# Nanobody variants against a cysteine-rich CPCC domain-containing protein

The target is a cysteine-rich CPCC domain-containing protein from Flavobacteriales.

Target sequence: MDKNNHTSTSQCICCGYFSLEQKGAAEICTVCFWEDDGETDLDVISNPNVMTLREGRDNFLKFGAHDKQYIKDVVKNPETIFKKGNLPTY

Starting nanobody, numbered sequentially along the chain: ELQLVESGGGLVQAGGSLTVSCAASGFTFSEYLMHWSRQAPGKERELVATIAAAHSTRYADTVKGRFTISRDNAKNTLYLQMNSLKPEDTAMYYCARKDITPYPKTYWGQGTQVTVSG

Backbone model:
């Protein structure tokens, strides 16, 4: 089978790092642990993340994960591994 | 050589239970985030459950309280215990490993079919 995967990096909308294989595919970001459910509204509860994107972004800035329970699970020093871009709507 | 081999799928009645397993080889299993995803005919693949190297777990809303992901690092095996099964749980269940390199890639097993009748 021809698996010509044009693997590209996609930006995690929570932390800004290009840590995702494909946007909108329910992938968990290894940098902040946000599950990319396709929800882009800052103030709508993201069901898999059990908080709004605004809350997840604020948490990442404060302690490096979208939720405190995942601080030990996220990749350390993500800037040495992944590119980071500006987050939309800030 | 990286391999992920799922097993344990089958036909089960609604309300029943089933455990699927994933035997992993060719990498240091204990260091990686692992997950189960599923794909029903005509639907997109859905993340079901995740277990991190540090053992934190996470579940899709549709399976919370019914499914339990676990890992046995000594046996390089990932498990999904499925209880209170429903016809809508019918799907091919895939074991997966998330790569953390600058070129992130998910490595998928071949899948094991779970069919819930009733």
């Amino acid at each position: 089978m021809d698996k010509n995967n044009h693997t590209s990096t996609s930006q995690c909308i929570c932390c800004g790092y290009f840590s995702l294989e494909q946007k909108g595919a329910a992938e968990i970001c290894t940098v902040c642990f946000w599950e990319d459910d396709g929800e882009t509204d800052l103030d709508v509860i993201s069901n898999p993340n059990v908080m709004t994107l605004r809350e997840g972004r604020d948490n990442f800035l404060k302690f490096g994960a979208h939720d405190k329970q995942y601080i030990k699970d996220v990749v350390k020093n993500p800037e040495t591994i992944f590119k980071k871009g500006n987050l939309p709507t800030y | 050589e990286l391999q992920l081999v799922e097993s344990g799928g089958g036909l089960v009645q609604a309300g029943g239970s089933l455990t699927v397993s994933c035997a992993a080889s060719g990498f240091t299993f204990s260091e990686y985030l692992m997950h189960w995803s599923r794909q029903a005919p005509g639907k997109e693949r859905e993340l079901v459950a995740t277990i991190a190297a540090a053992h934190s777990t996470r579940y899709a809303d549709t399976v919370k309280g019914r499914f339990t992901i676990s890992r046995d690092n000594a046996k390089n095996t990932l498990y999904l215990q499925m209880n209170s099964l429903k016809p809508e749980d019918t799907a091919m269940y895939y074991c997966a490993r998330k790569d953390i390199t600058p070129y992130p890639k998910t490595y998928w097993g071949q899948g094991t079919q779970v069919t819930v009748s009733g």

All structures and effects on binding described here are computed predictions, with nothing measured experimentally.

## The binder's CDR3 and the surface around target Phe33

The first candidate changes Pro104 to His in the binder's CDR3, and the modelled interface deteriorates relative to the starting design, which serves as the reference. Proline rests against the target's loop residues Thr9, Ser19 and Leu20. With histidine the nanobody cannot be placed reliably, perhaps because the larger, more polar ring fits this spot poorly.

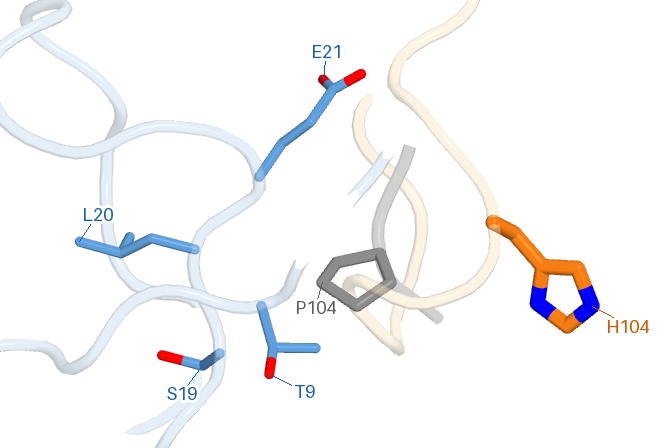
Pro104 to His, overlaid on the reference pose, with the old side chain in gray, the new one in orange and target Thr9, Ser19, Leu20 and Glu21 in blue. Dashes in these pictures mark polar contacts in a single prediction; a bond that most other predictions lack is treated as absent in the text.

Leu33 to Ile, in CDR1, leaves predicted binding about the same. Both isomers pack against Phe33 on a strand of the target, so this hydrophobic contact seems indifferent to where the side chain branches. The reference keeps leucine.

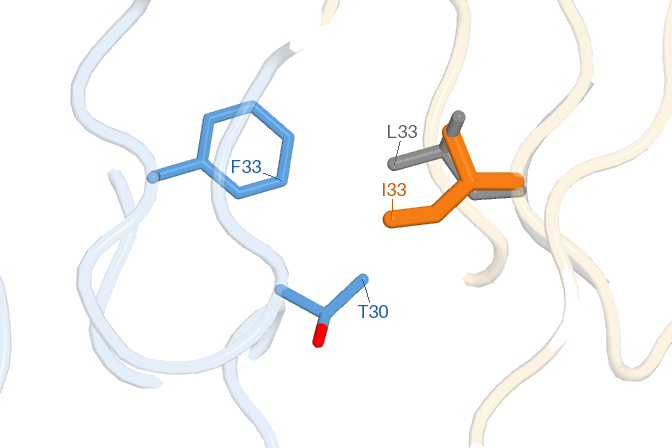
Binder Leu33 to Ile, beside target Thr30 and Phe33.

Pairing Arg58 to Ala in CDR2 with Pro102 to Leu in CDR3 brings a large predicted loss. Arg58 forms a salt bridge with target Glu35 and hydrogen bonds to Asn49, His66 and the backbone of Phe33 and Pro48, whereas Pro102 has no consistent partner. The candidate has no dependable binding mode. Removal of the arginine's polar network is the likelier cause, though the two substitutions cannot be separated here.

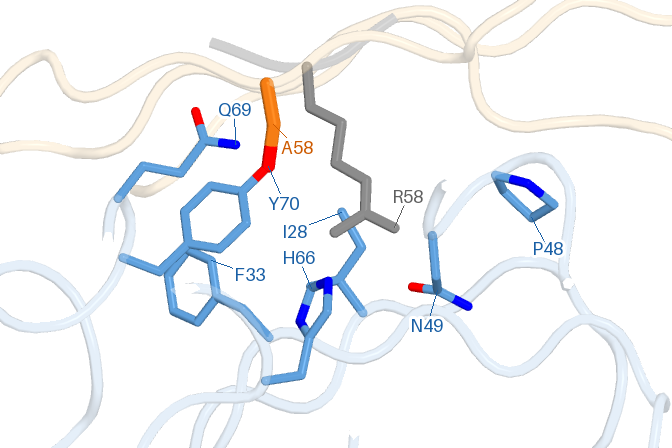
Arg58 to Ala, with target residues including Phe33, Pro48, Asn49 and His66.

With Ile100 to Met in CDR3, the modelled interface is essentially no better or worse. Methionine covers target Thr30 and Val75 as isoleucine does, suggesting that either hydrophobic shape will serve. Binder Ala52 also picks up a contact with target Phe33, to no evident benefit, and Ile100 stays.

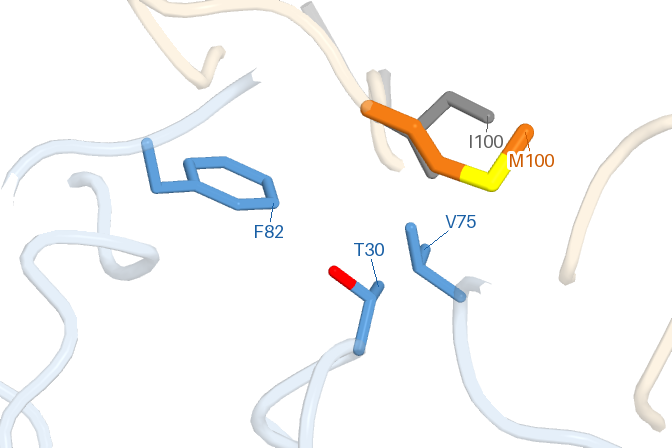
Ile100 to Met, near target Thr30, Val75 and Phe82.

A candidate combining Lys98 to Leu with Pro102 to Leu, both in CDR3, is predicted to weaken binding greatly. Lys98 lies against target Glu27 and Thr30 and makes a salt bridge with the glutamate. Leucine offers hydrocarbon but no charge, and no convincing complex emerges. The missing ion pair is a plausible explanation, but the change at 102 may contribute.

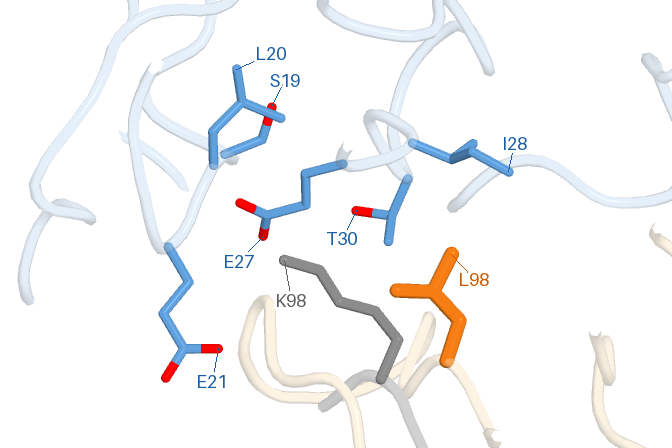
Lys98 to Leu, with target Glu21, Glu27, Thr30 and their neighbours.

## The salt bridges to target Glu35 and Glu27

Arg58 to Thr, made alone, causes the modelled interface to deteriorate sharply, and the nanobody's placement becomes uncertain. Threonine can hydrogen bond, but it is probably too short to connect target Glu35, Asn49 and His66, and it has no charge to offer the glutamate. Position 58 therefore matters even with Pro102 intact.

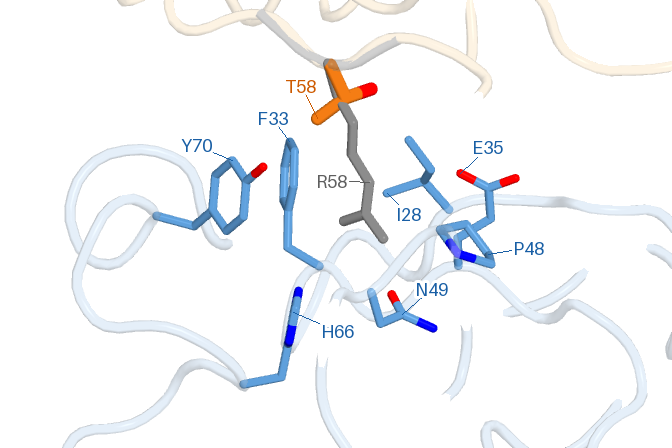
Arg58 to Thr, overlaid on the reference pose near target Phe33, Glu35, Asn49 and His66.

Changing Lys98 to Arg gives a predicted loss. The charge that pairs with target Glu27 is conserved, yet the candidate settles into no clear binding mode. Positive charge alone appears insufficient: the broad guanidinium group may fit less well beside Glu27 and Thr30 than lysine's compact amine.

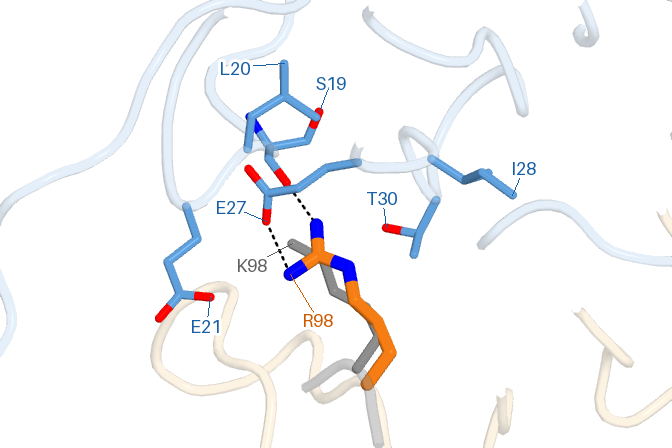
Lys98 to Arg, among target residues including Glu27, Ile28 and Thr30.

Arg58 to Tyr is predicted to weaken binding severely. Tyrosine supplies bulk and a hydroxyl, but it cannot reproduce arginine's salt bridge to target Glu35 or its fan of hydrogen bond donors. There is no trustworthy structure to inspect, although the result suggests that size does not replace that chemistry. The starting design remains the reference.

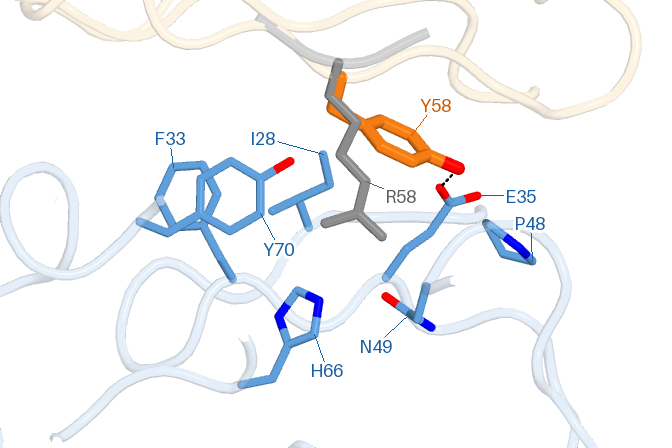
Arg58 to Tyr, with target Glu35, Asn49, His66, Tyr70 and nearby residues.

## CDR2, the target's Asp73 loop and the charged contacts

When Ala52 to Gly and Thr57 to Met are made together in CDR2, the modelled interface improves. Ala52 packs against target Asp73, while glycine only grazes it; residue 57 just brushes target Tyr70 as either threonine or methionine. The new contacts arise next door, where the backbones of binder Ala53 and Ala54 hydrogen bond to Asp73, and binder Ser56 bonds to the backbone of target Gln69. Losing the methyl group may let CDR2 settle around the aspartate, though neither substitution is tested alone. Both enter the new reference.

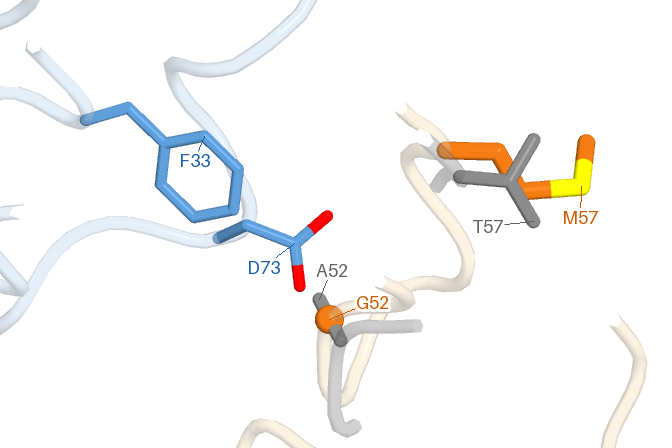
Ala52 to Gly and Thr57 to Met, with target Phe33 and Asp73.

From there, Gly52 to Gln produces a large predicted loss. Glycine makes only glancing contact with target Asp73, and with glutamine the complex is no longer well defined. A long side chain could crowd this spot and keep the neighbouring binder backbone away from the aspartate.

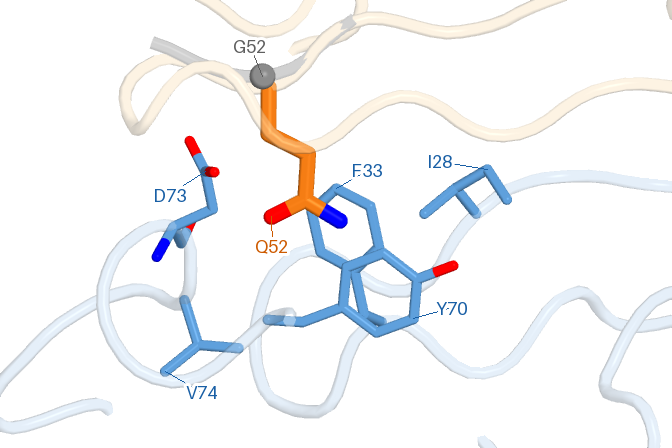
Gly52 to Gln, overlaid on the reference pose near target Phe33, Tyr70, Asp73 and Val74.

Back in CDR3, Lys98 to His makes the modelled interface deteriorate markedly. Histidine is shorter than lysine and mostly uncharged at neutral pH, so it is unlikely to maintain the salt bridge to target Glu27. Its own contacts cannot be assigned with confidence.

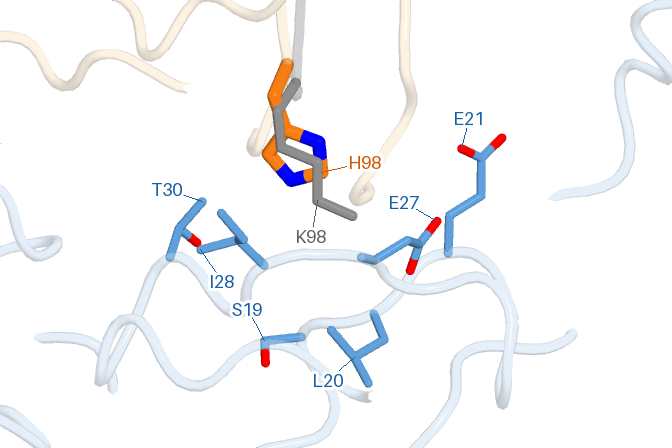
Lys98 to His, with target residues including Glu21, Glu27 and Thr30.

For Arg58 to Gly, the predicted loss is large. In this reference the arginine lies against target Ile28 and Tyr70, pairs with Glu35, and hydrogen bonds to Asn49, His66, Tyr70 and the Phe33 backbone. Glycine has no side chain to do any of this, which probably explains why the nanobody finds no reliable position.

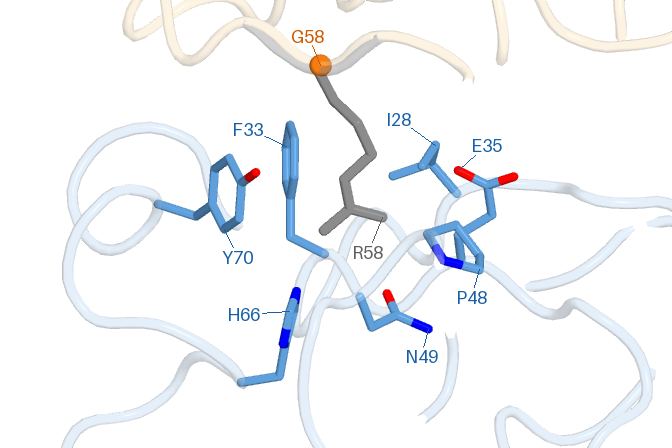
Arg58 to Gly, overlaid on the reference pose near target Ile28, Glu35, Asn49 and Tyr70.

Ala54 to Tyr, in CDR2, has no appreciable effect on predicted binding. Both residues touch target Lys72 and Asp73 and bond to Asp73 through their backbone, and the tyrosine candidate adds a backbone hydrogen bond to Lys72. There seems to be room for a ring but little reward for it, so the reference retains alanine.

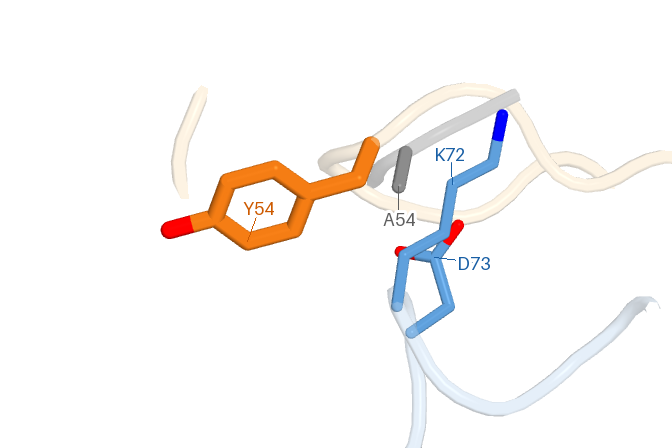
Ala54 to Tyr, beside target Lys72 and Asp73.

At the same position, Ala54 to Arg is predicted to weaken binding greatly. Alanine's contacts with target Lys72 and Asp73 give way to an unresolved binding mode. Since tyrosine is tolerated, bulk alone is an unlikely cause. Repulsion from target Lys72 and Lys76 may outweigh any attraction to Asp73, but that remains an inference.

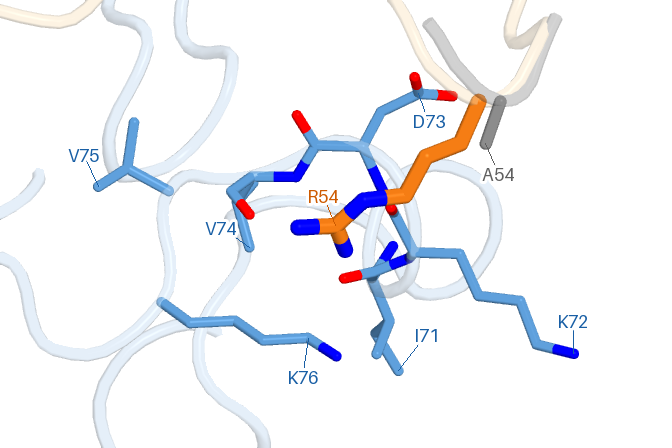
Ala54 to Arg, overlaid on the reference pose along target Ile71 through Lys76.

## The target's Ser19 and Leu20 patch and the CDR2 face

Pro104 to Ala yields a predicted gain and is carried into the reference. Alanine sits on target Ser19 and Leu20 just as proline does, while packing is lost between binder Ser56 and target Asp73 and between binder Ile100 and target Thr30. These contacts do not explain the gain. One possibility is that alanine frees the CDR3 backbone from proline's constraint while remaining small enough to fit.

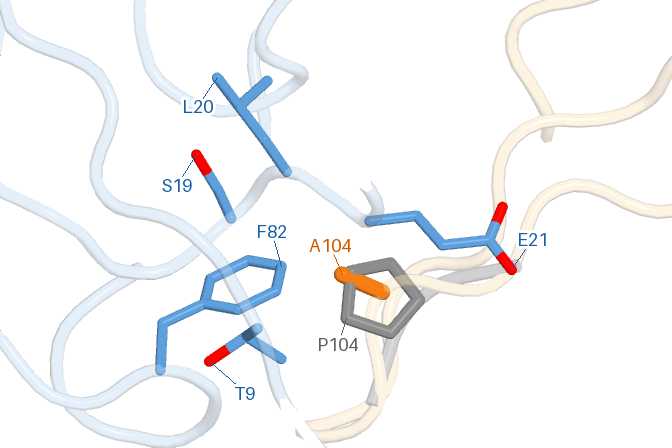
Pro104 to Ala, with target Thr9, Ser19, Leu20, Glu21 and Phe82.

With Arg58 to Asn, the modelled interface deteriorates steeply, leaving no credible docked arrangement. The amide can donate hydrogen bonds, but it is neutral and held close to the backbone. It presumably cannot stand in for arginine among target Glu35, Asn49, His66 and the Phe33 backbone.

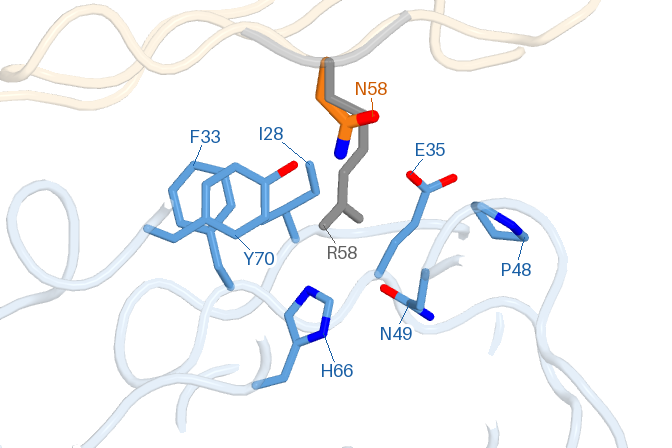
Arg58 to Asn, overlaid on the reference pose near target Phe33, Glu35, Asn49 and His66.

Ala104 to His results in a large predicted loss. Histidine keeps the contacts with target Ser19 and Leu20 and reaches Glu21, and binder Lys98 gains packing against target Glu27, so the contacts alone give no reason for it. Histidine has now fared worse than both proline and alanine, however, which suggests that accommodating its ring costs more than the added contact returns.

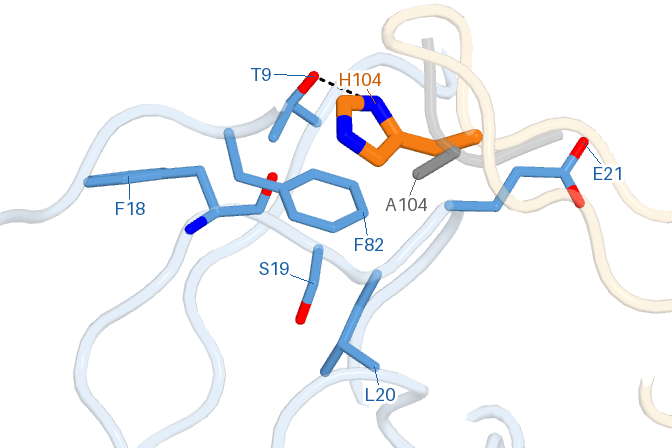
Ala104 to His, among target residues including Ser19, Leu20 and Glu21.

In CDR2, Ala53 to Trp is predicted to strengthen binding, and this candidate becomes the reference. Alanine scarcely reaches target Asp73. Tryptophan spreads across Asp73, Val74 and Val75, hydrogen bonds to the backbone of Lys72, and bonds to Asp73 through its own backbone. The indole seems well matched to this loop, offering a broad nonpolar face to the valines and an NH to a backbone carbonyl.

Nearby, binder Ser56 regains its packing against Asp73 and Arg58 gains packing against target Phe33. Binder Ala54 stops packing against Asp73, and binder His55 loses a backbone hydrogen bond to it.

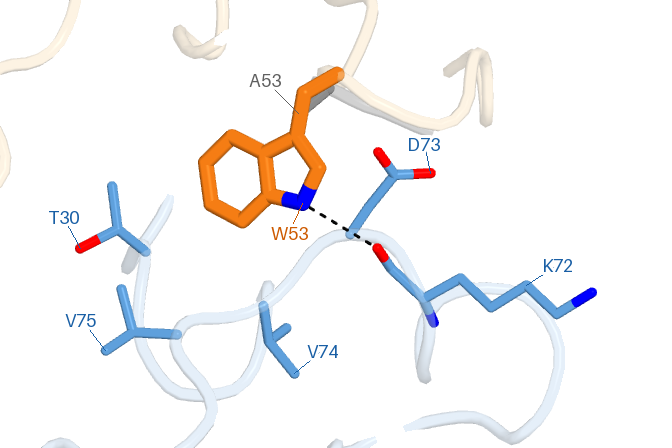
Ala53 to Trp, with target Thr30, Lys72, Asp73, Val74 and Val75.

Arg58 to Thr on this background gives a predicted loss, so arginine stays. Threonine still touches target Phe33 and Tyr70, but the Ile28 contact, the Glu35 salt bridge and arginine's hydrogen bonds are gone. Binder His55 recovers its backbone bond to target Asp73. The penalty is milder than for the same substitution in the starting design, and the complex remains well defined, possibly because the intervening substitutions help hold the nanobody in place.

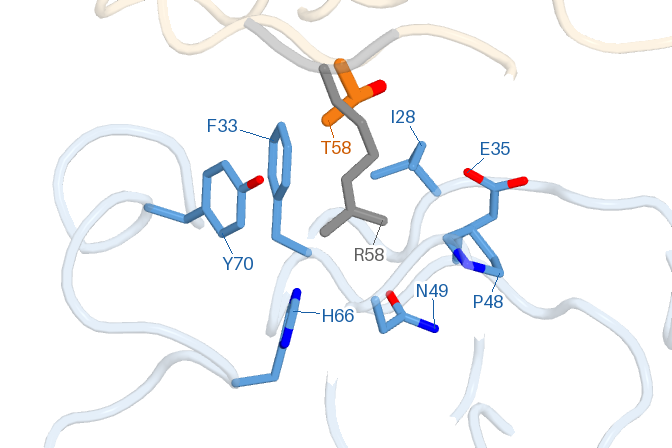
Arg58 to Thr, with target Ile28, Phe33, Glu35, Tyr70 and surrounding residues.

## The interface as a whole

The best design of the series carries Ala52 to Gly, Ala53 to Trp, Thr57 to Met and Pro104 to Ala, which together give a large predicted gain over the start.

Its sequence is: ELQLVESGGGLVQAGGSLTVSCAASGFTFSEYLMHWSRQAPGKERELVATIGWAHSMRYADTVKGRFTISRDNAKNTLYLQMNSLKPEDTAMYYCARKDITPYAKTYWGQGTQVTVSG

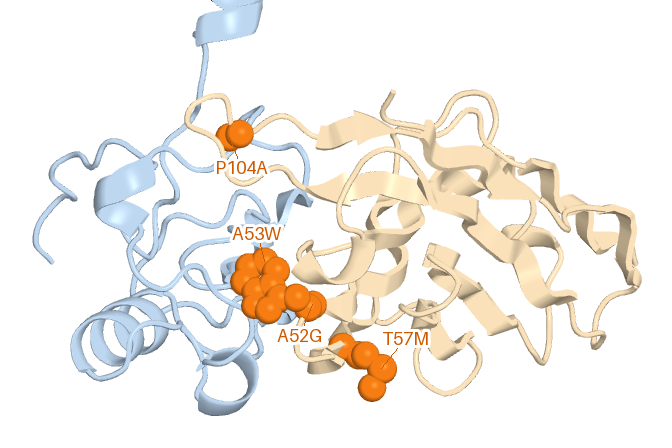
The whole final complex, with the target in pale blue, the binder in pale orange and the side chains that differ from the start as orange spheres.

The predictions favor a binder that meets the glutamates on the target's strands with particular basic residues. Arg58 pairs with target Glu35 within a network of hydrogen bonds, and no replacement tried matches it. Lys98 pairs with target Glu27, where even arginine falls short.

Along the target's loop from Lys72 to Val75, they favor tryptophan at binder position 53 and a CDR2 backbone close enough to hydrogen bond to Asp73. Glycine at 52 suits that arrangement, although its benefit is seen only together with Met57. Against target Ser19 and Leu20, the small alanine is the preferred residue at 104. Hydrophobic contacts look more forgiving: leucine or isoleucine serves at binder position 33, and isoleucine or methionine at 100. Position 54 accepts alanine or tyrosine.

To preserve predicted binding, the changes to avoid are replacing Arg58 or Lys98, putting a long side chain such as glutamine at 52, placing arginine at 54 beside the target's lysines, and introducing histidine at 104.